The target is a cupin domain protein from Corynebacterium, possibly a single domain of it: MSTPMNILQVLKDAPPAQPARPRPAVKRLLQGDGANLIVFTFSPGQSLPDHQAAHPIVVQCLSGSLDFGCDGEKVRLEPGTLIHLPDHVVHRVDCPADSEGEAVLLLSMLTGERHP

The starting design is a 93-residue minibinder: MVKLEFPADEGTATLYMWKEGDNIVFRFEAKGKKPFEFRIPKKEITVRSLLEHLRKAKKAGLFKNDVEEVLNEVLFEVDDSSALYVELKRENQ

A model of the two together, with the target as the first chain:
């Protein structure tokens, strides 16, 4: 059975935390038409150090809170805050070591064709 | 070069990934284990081919994580991140 909708339960399907590692657990939820959707589960002290995506991205924290760093600035990501970046813009995400618990980040990578 | 670390029987297992010409090279190293290395041409990288190689590395004892956990880390670096960027083709349905 197929449908045009890809229905995702992001918090339910988020990967189990891997606190023994320096980086968050990651899971690709969808390689879709025009978008890749990736979820991360951060434990306190974990980071995605400076990196960049080949496509524009939208990032949002769905649970807990995280620090998003870009161009020398830091923004607290909490549920309800959404950040868009163009492709190839260097950024990082940190879950502070003193954080009260896990955080869940949804990355939407916008792989679709751009209009001129 | 991208370097990922995972729990191993002793200490950590390290996965190195880098470009060599038209290939991406993957090399696992873990204490007390024979290094496990494979190359996949960029045009032939798929979720299936990655999974097949990762299952062999797991069976050889290179890492403790579930294969799917390692696969998702690799997919982020290869397909979603610009460090190694390879646009994977979608699998047949």

The site lay on the target's strands and adjoining loops, where hydrophobic Val26, Ile38, Phe40 and Met109 were accompanied by Arg21, Arg23 and Arg28 and the loop from Gln52 to His55. The binder met it with helix 2, the loop that follows, and a little of strand 1. All structures and effects on binding described here were computed, not measured.

## Trial 1: positions 72 and 75

The Asn72→Glu/Leu75→Tyr variant was predicted to bind far less avidly than the starting design. In helix 2, Asn72 had rested on the target's Val26 and Lys27 and hydrogen-bonded to the Arg28 backbone, while Leu75 lay against Arg28. The variant could not be placed reliably, and this trial alone could not separate the replacements.

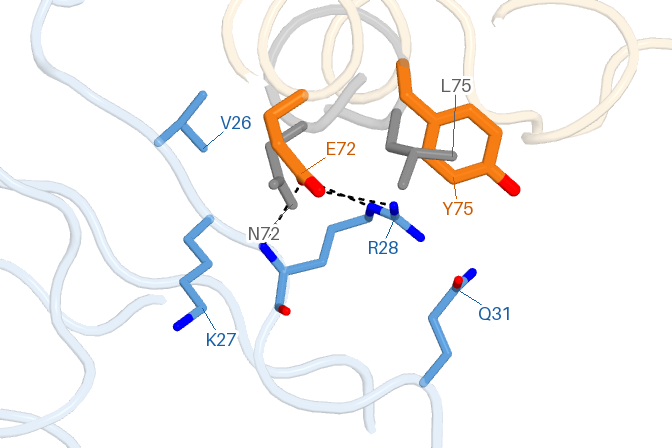
Asn72→Glu/Leu75→Tyr near Val26, Lys27 and Arg28, with old side chains gray, new ones orange and target residues blue. The close-ups each come from a single predicted structure, whose polar contacts are dashed; only those that persist from model to model count as bonds in the text.

## Trial 2: positions 72 and 73

The binder bearing Asn72→Gln/Glu73→Asp engaged the target more tightly in the prediction and became the running best. Gln72 preserved the asparagine's contacts. The shorter Asp73 kept the salt bridge to the target's Arg21 but no longer reached Val26, and the binder's Glu5 and Phe6 let go of Arg21. Amide and acid chemistry were both conserved, though the contacts did not explain the gain.

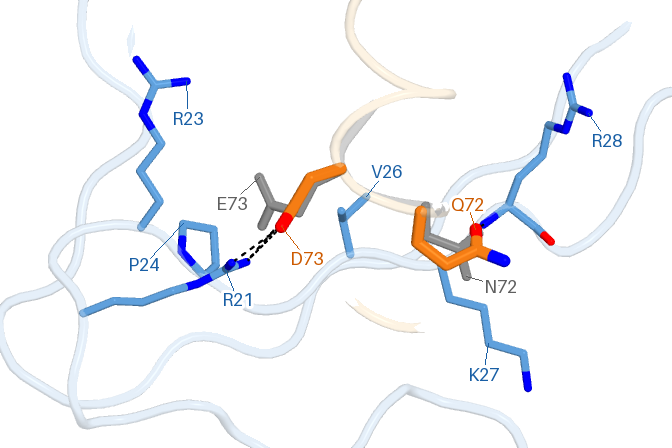
Asn72→Gln/Glu73→Asp beside the target's Arg21, Val26, Lys27 and Arg28.

## Trial 3: positions 69 and 85

When introduced into this binder, Glu69→Phe/Tyr85→Val severely impaired predicted binding. Glu69 of helix 2 had touched the target's Gln18, and Tyr85, in the following loop, had covered Ala54 and His55, hydrogen-bonding to the histidine. No dependable pose emerged. Valine lacks tyrosine's reach and hydroxyl, but placing phenylalanine beside a polar residue may also have hurt.

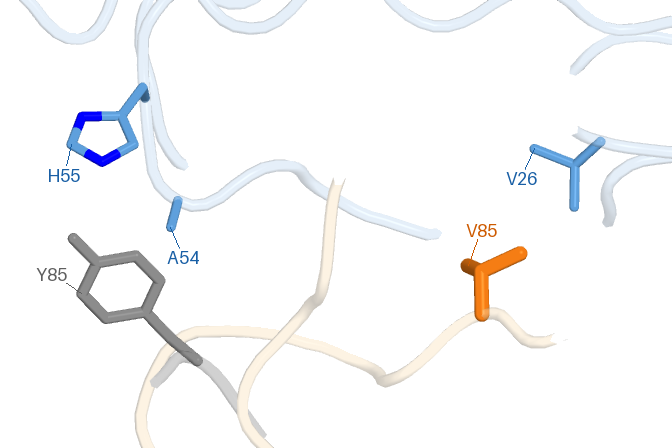
Tyr85→Val near the target's Ala54 and His55, with the variant laid onto the earlier pose.

## Trial 4: position 7

The Pro7→Ile variant's computed binding roughly paralleled that of the running best, which stayed. Pro7, in strand 1, had only grazed the target's Ala20, and isoleucine found no lasting partner. The binder's Glu5 and Phe6 regained Arg21 while hydrogen bonds to Gln18, Gln52 and Ala54 lapsed. The position appeared peripheral.

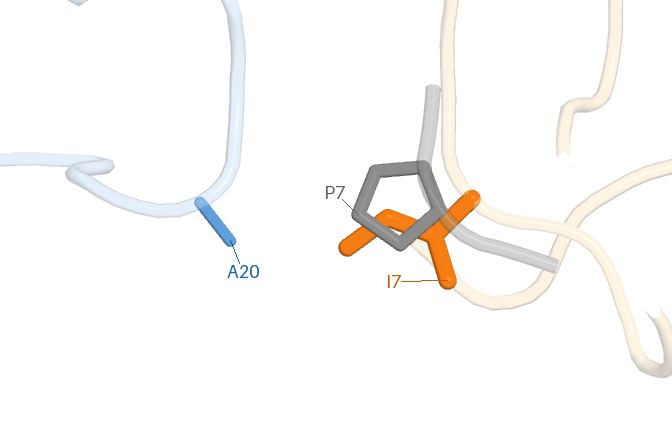
Pro7→Ile near the target's Ala20.

## Trial 5: position 82

For Ser82→Pro, the predicted result was a large loss relative to the running best. In the loop after helix 2, Ser82 had nestled against the target's Gln52, Ala54 and His88, hydrogen-bonding to the Gln52 backbone. Proline has neither a hydroxyl nor a backbone NH, and it restricts the chain, which may explain why this version of the binder found no convincing pose.

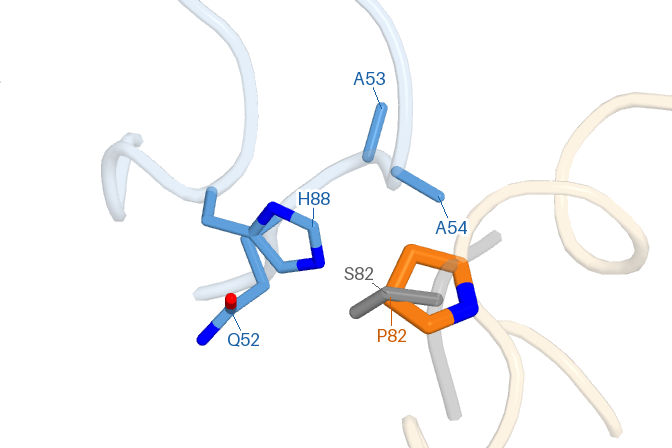
Ser82→Pro beside the target's Gln52, Ala53, Ala54 and His88.

## Trial 6: position 76

The Phe76→Leu variant was expected to bind far less avidly than the running best. Phe76, in helix 2, had leaned on the target's Phe40. Leucine touched Val26 and Ile38 as well, but the binder shifted and its Asp80 lost hold of Asn36, Ile38 and Ala54. The flat ring probably seated the helix in a way the smaller, branched side chain could not.

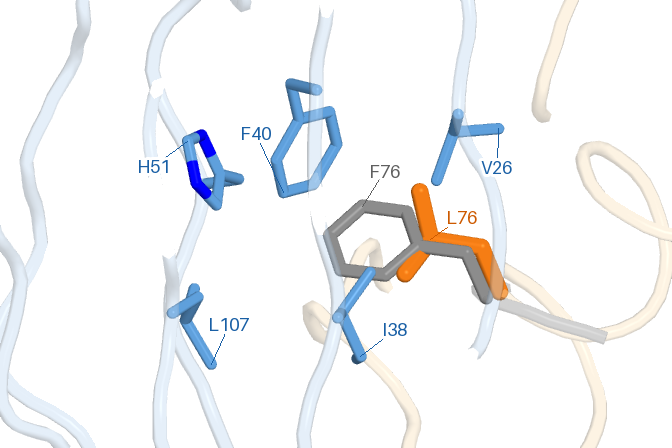
Phe76→Leu among the target's Val26, Ile38 and Phe40.

## Trial 7: positions 73 and 79

The binder bearing Asp73→Glu/Asp79→Glu engaged the target less tightly in the model and was set aside. Both lengthened helix 2 acids kept their salt bridges, to the target's Arg21 and Arg28 respectively, and Glu73 regained Val26. However, Glu79 lacked the aspartate's hydrogen bond to Asn36, and the binder's Asn65 lost Gln18. Side-chain length seemed to matter as well as charge, though at which position was unclear.

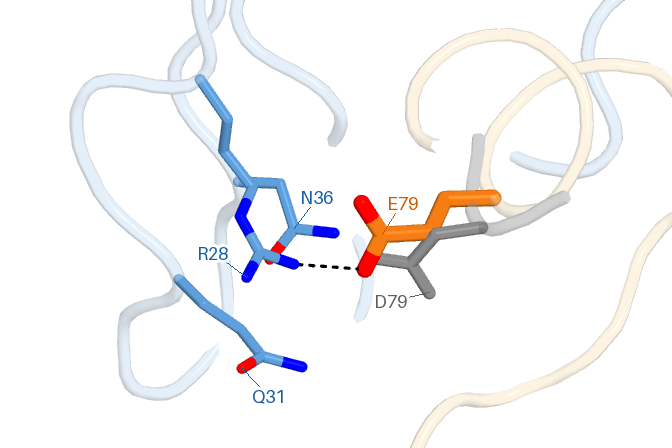
Asp79→Glu beside the target's Arg28, Gln31 and Asn36.

## Trial 8: positions 80 and 82

Introducing Asp80→Val/Ser82→Pro improved predicted binding, and both were carried forward. Asp80, at the end of helix 2, had hydrogen-bonded to the target's Asn36 while lying on hydrophobic Ile38 and Met109. Val80 packed against Ala53 and Met109 and kept the backbone hydrogen bond with Ala54. Pro82 traded serine's hydrogen bonds for packing that now included Ala53, and the binder's Tyr85 reached Met109.

Removing a charge from a nonpolar surface plausibly helped. Proline alone had fared badly, so its acceptance apparently depended on valine, which was never tried by itself.

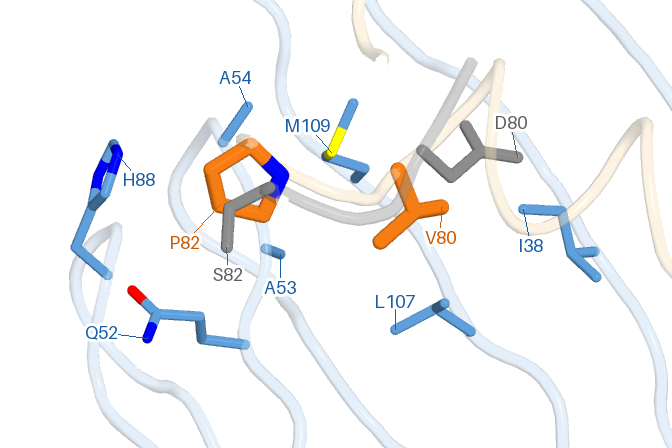
Asp80→Val/Ser82→Pro near the target's Gln52, Ala53, Ala54, His88 and Met109.

## Trial 9: positions 69 and 77

The Glu69→Lys/Glu77→Met variant's modelled binding fell far short of the running best, with no trustworthy pose. In helix 2, Glu69 had touched the target's Gln18 and Glu77 had formed a salt bridge with Arg23. Methionine cannot make that bridge, and lysine added positive charge facing an arginine-rich site; either could have been responsible.

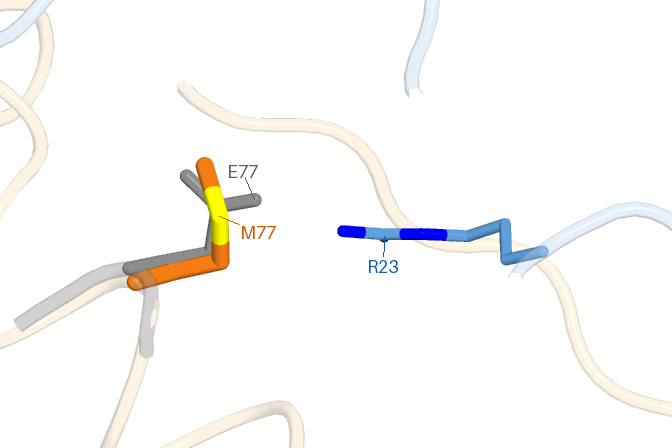
Glu77→Met near the target's Arg23, with the variant laid onto the earlier pose.

## Trial 10: positions 72 and 79

For Gln72→Met/Asp79→Glu, the computed result was a large loss. Met72 retained the target's Val26 but lost Lys27 and, having no amide, the hydrogen bond to the Arg28 backbone. Glu79 still paired with Arg28 but gave up the backbone hydrogen bond to Asn36. Glutamate here had now featured in two losses, though never alone.

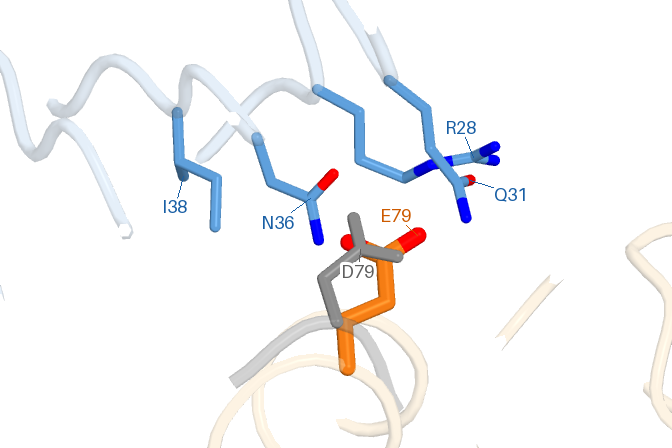
Asp79→Glu near the target's Arg28, Gln31, Asn36 and Ile38.

## Trial 11: position 44

The Glu44→Asp variant was predicted to bind more avidly and became the running best. Neither acid, in this binder loop, made sustained contact with the target, so the interface offered no explanation.

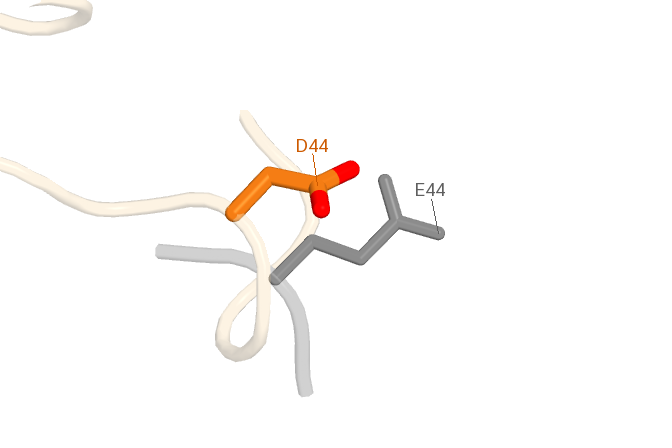
Glu44→Asp, with no target residue close enough to be drawn.

## Trial 12: positions 72 and 75

The binder bearing Gln72→Glu/Leu75→Tyr was computed to engage the target much less tightly than the running best. Glu72 kept glutamine's contacts and added a salt bridge to the target's Arg28, while Tyr75 extended from Arg28 to Gln31. Farther along the binder, Tyr85 lost Met109 and Glu87 lost its hydrogen bond to His55. The local additions may have come at the expense of the loop's fit.

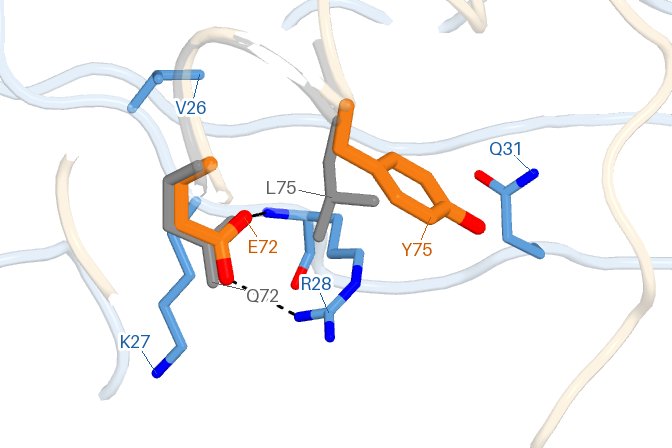
Gln72→Glu/Leu75→Tyr beside the target's Val26, Lys27, Arg28 and Gln31.

## Trial 13: position 75

Introduced alone, Leu75→Tyr greatly impaired predicted binding. Leucine had lain against the target's Arg28, whereas the variant found no reliable placement. The larger, rigid ring probably fitted poorly there. Tyrosine could thus account for the losses in trials 1 and 12, leaving the effect of Glu72 unresolved.

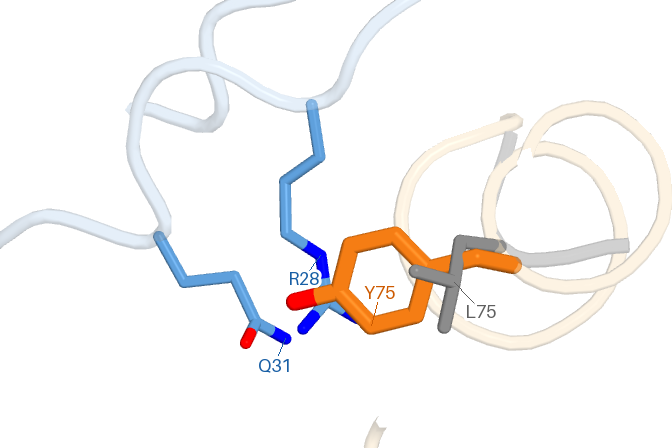
Leu75→Tyr near the target's Arg28 and Gln31, with the variant laid onto the earlier pose.

## Trial 14: positions 75 and 78

The Leu75→Tyr/Val78→Leu variant's predicted binding also underperformed the running best by a wide margin. Tyr75 lay on the target's Arg28 and made a backbone hydrogen bond to it, but the binder's Asp79 lost its own to Asn36. Neither valine nor leucine at position 78 of helix 2 held a target contact, and the replacement did not rescue tyrosine.

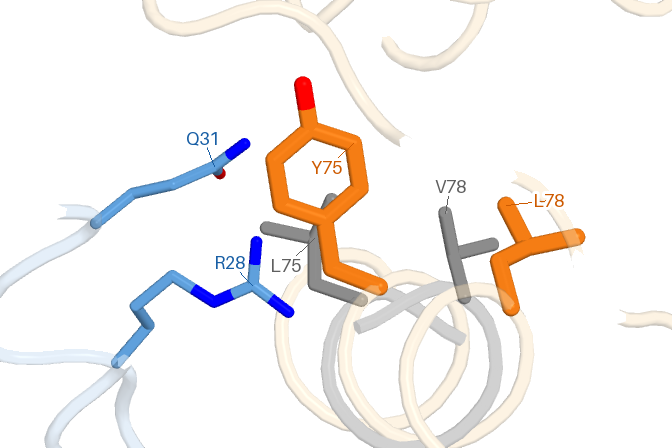
Leu75→Tyr/Val78→Leu near the target's Arg28 and Gln31.

## Trial 15: positions 82 and 85

For Pro82→Asp/Tyr85→Gly, the prediction was a large loss, without a credible pose. Pro82 had fitted against the target's Gln52, Ala53, Ala54 and His88, and Tyr85 against Ala54, His55 and Met109. Adding a charge and removing the ring probably undid this packing and loosened the loop, in unknown shares.

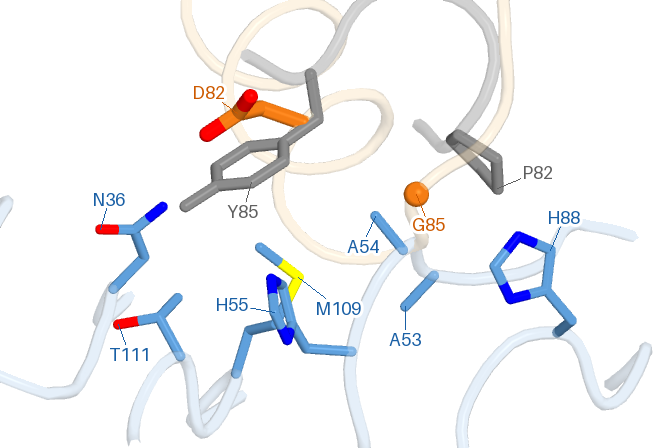
Pro82→Asp/Tyr85→Gly near the target's Ala53, Ala54, His55, His88 and Met109, with the variant laid onto the earlier pose.

## Trial 16: position 76

The Phe76→Trp variant was expected to bind far less avidly than the running best. Phe76 by now contacted the target's Val26, Ile38 and Phe40, while tryptophan yielded no dependable pose. With leucine also disfavored, this hydrophobic patch seemed to select for size and shape.

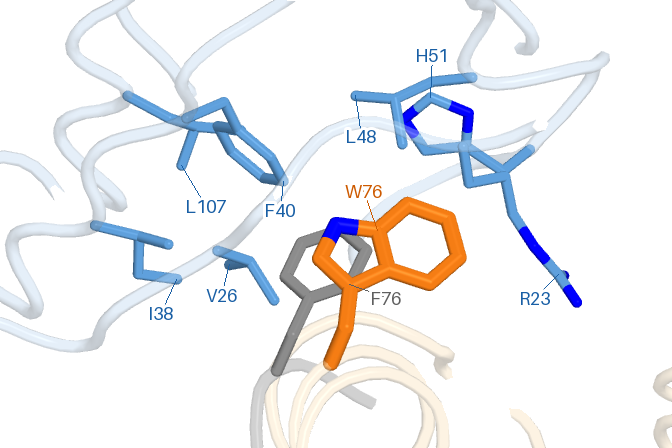
Phe76→Trp among the target's Val26, Ile38, Phe40 and Leu107.

## What the target wants

The best design came from trial 11 and carried Glu44→Asp/Asn72→Gln/Glu73→Asp/Asp80→Val/Ser82→Pro. It was predicted to bind far better than the start, with a confidently modelled interface.

Its sequence was: MVKLEFPADEGTATLYMWKEGDNIVFRFEAKGKKPFEFRIPKKDITVRSLLEHLRKAKKAGLFKNDVEEVLQDVLFEVDVSPALYVELKRENQ

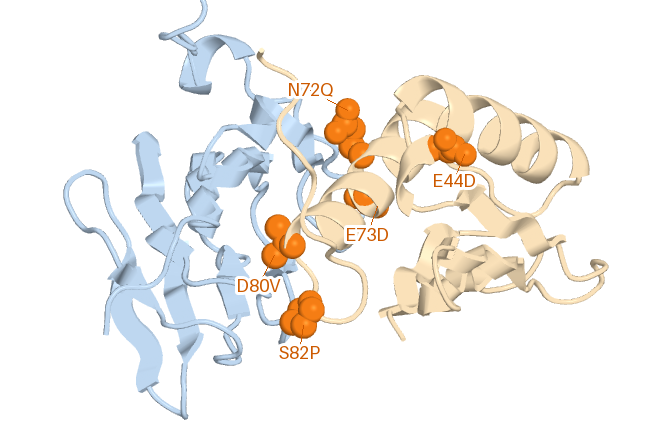
The final complex, with the target pale blue, the binder pale orange and side chains that differ from the start shown as orange spheres.

The predictions favored a helix with closely fitted hydrophobic residues: Phe76 on the target's Val26, Ile38 and Phe40, and Leu75 against Arg28. Around them they favored acids facing the target's arginines, with Asp73 at Arg21, Glu77 at Arg23 and Asp79 at Arg28, plus an amide at position 72 to bond with the Arg28 backbone. Beyond these, Val80 and Pro82 together, followed by aromatic Tyr85, suited the target's Gln52 to His55 loop and Met109. These preferences outside positions 75 and 76 rested largely on paired replacements.

The clearest things to avoid were tyrosine at binder position 75, leucine or tryptophan at 76, and proline at 82 while Asp80 remained. Less certainly, the predictions disfavored lengthening Asp79, removing the acid at 69 or 77, and shrinking Tyr85. Added contacts did not reliably improve predicted binding, especially when the fit slipped elsewhere.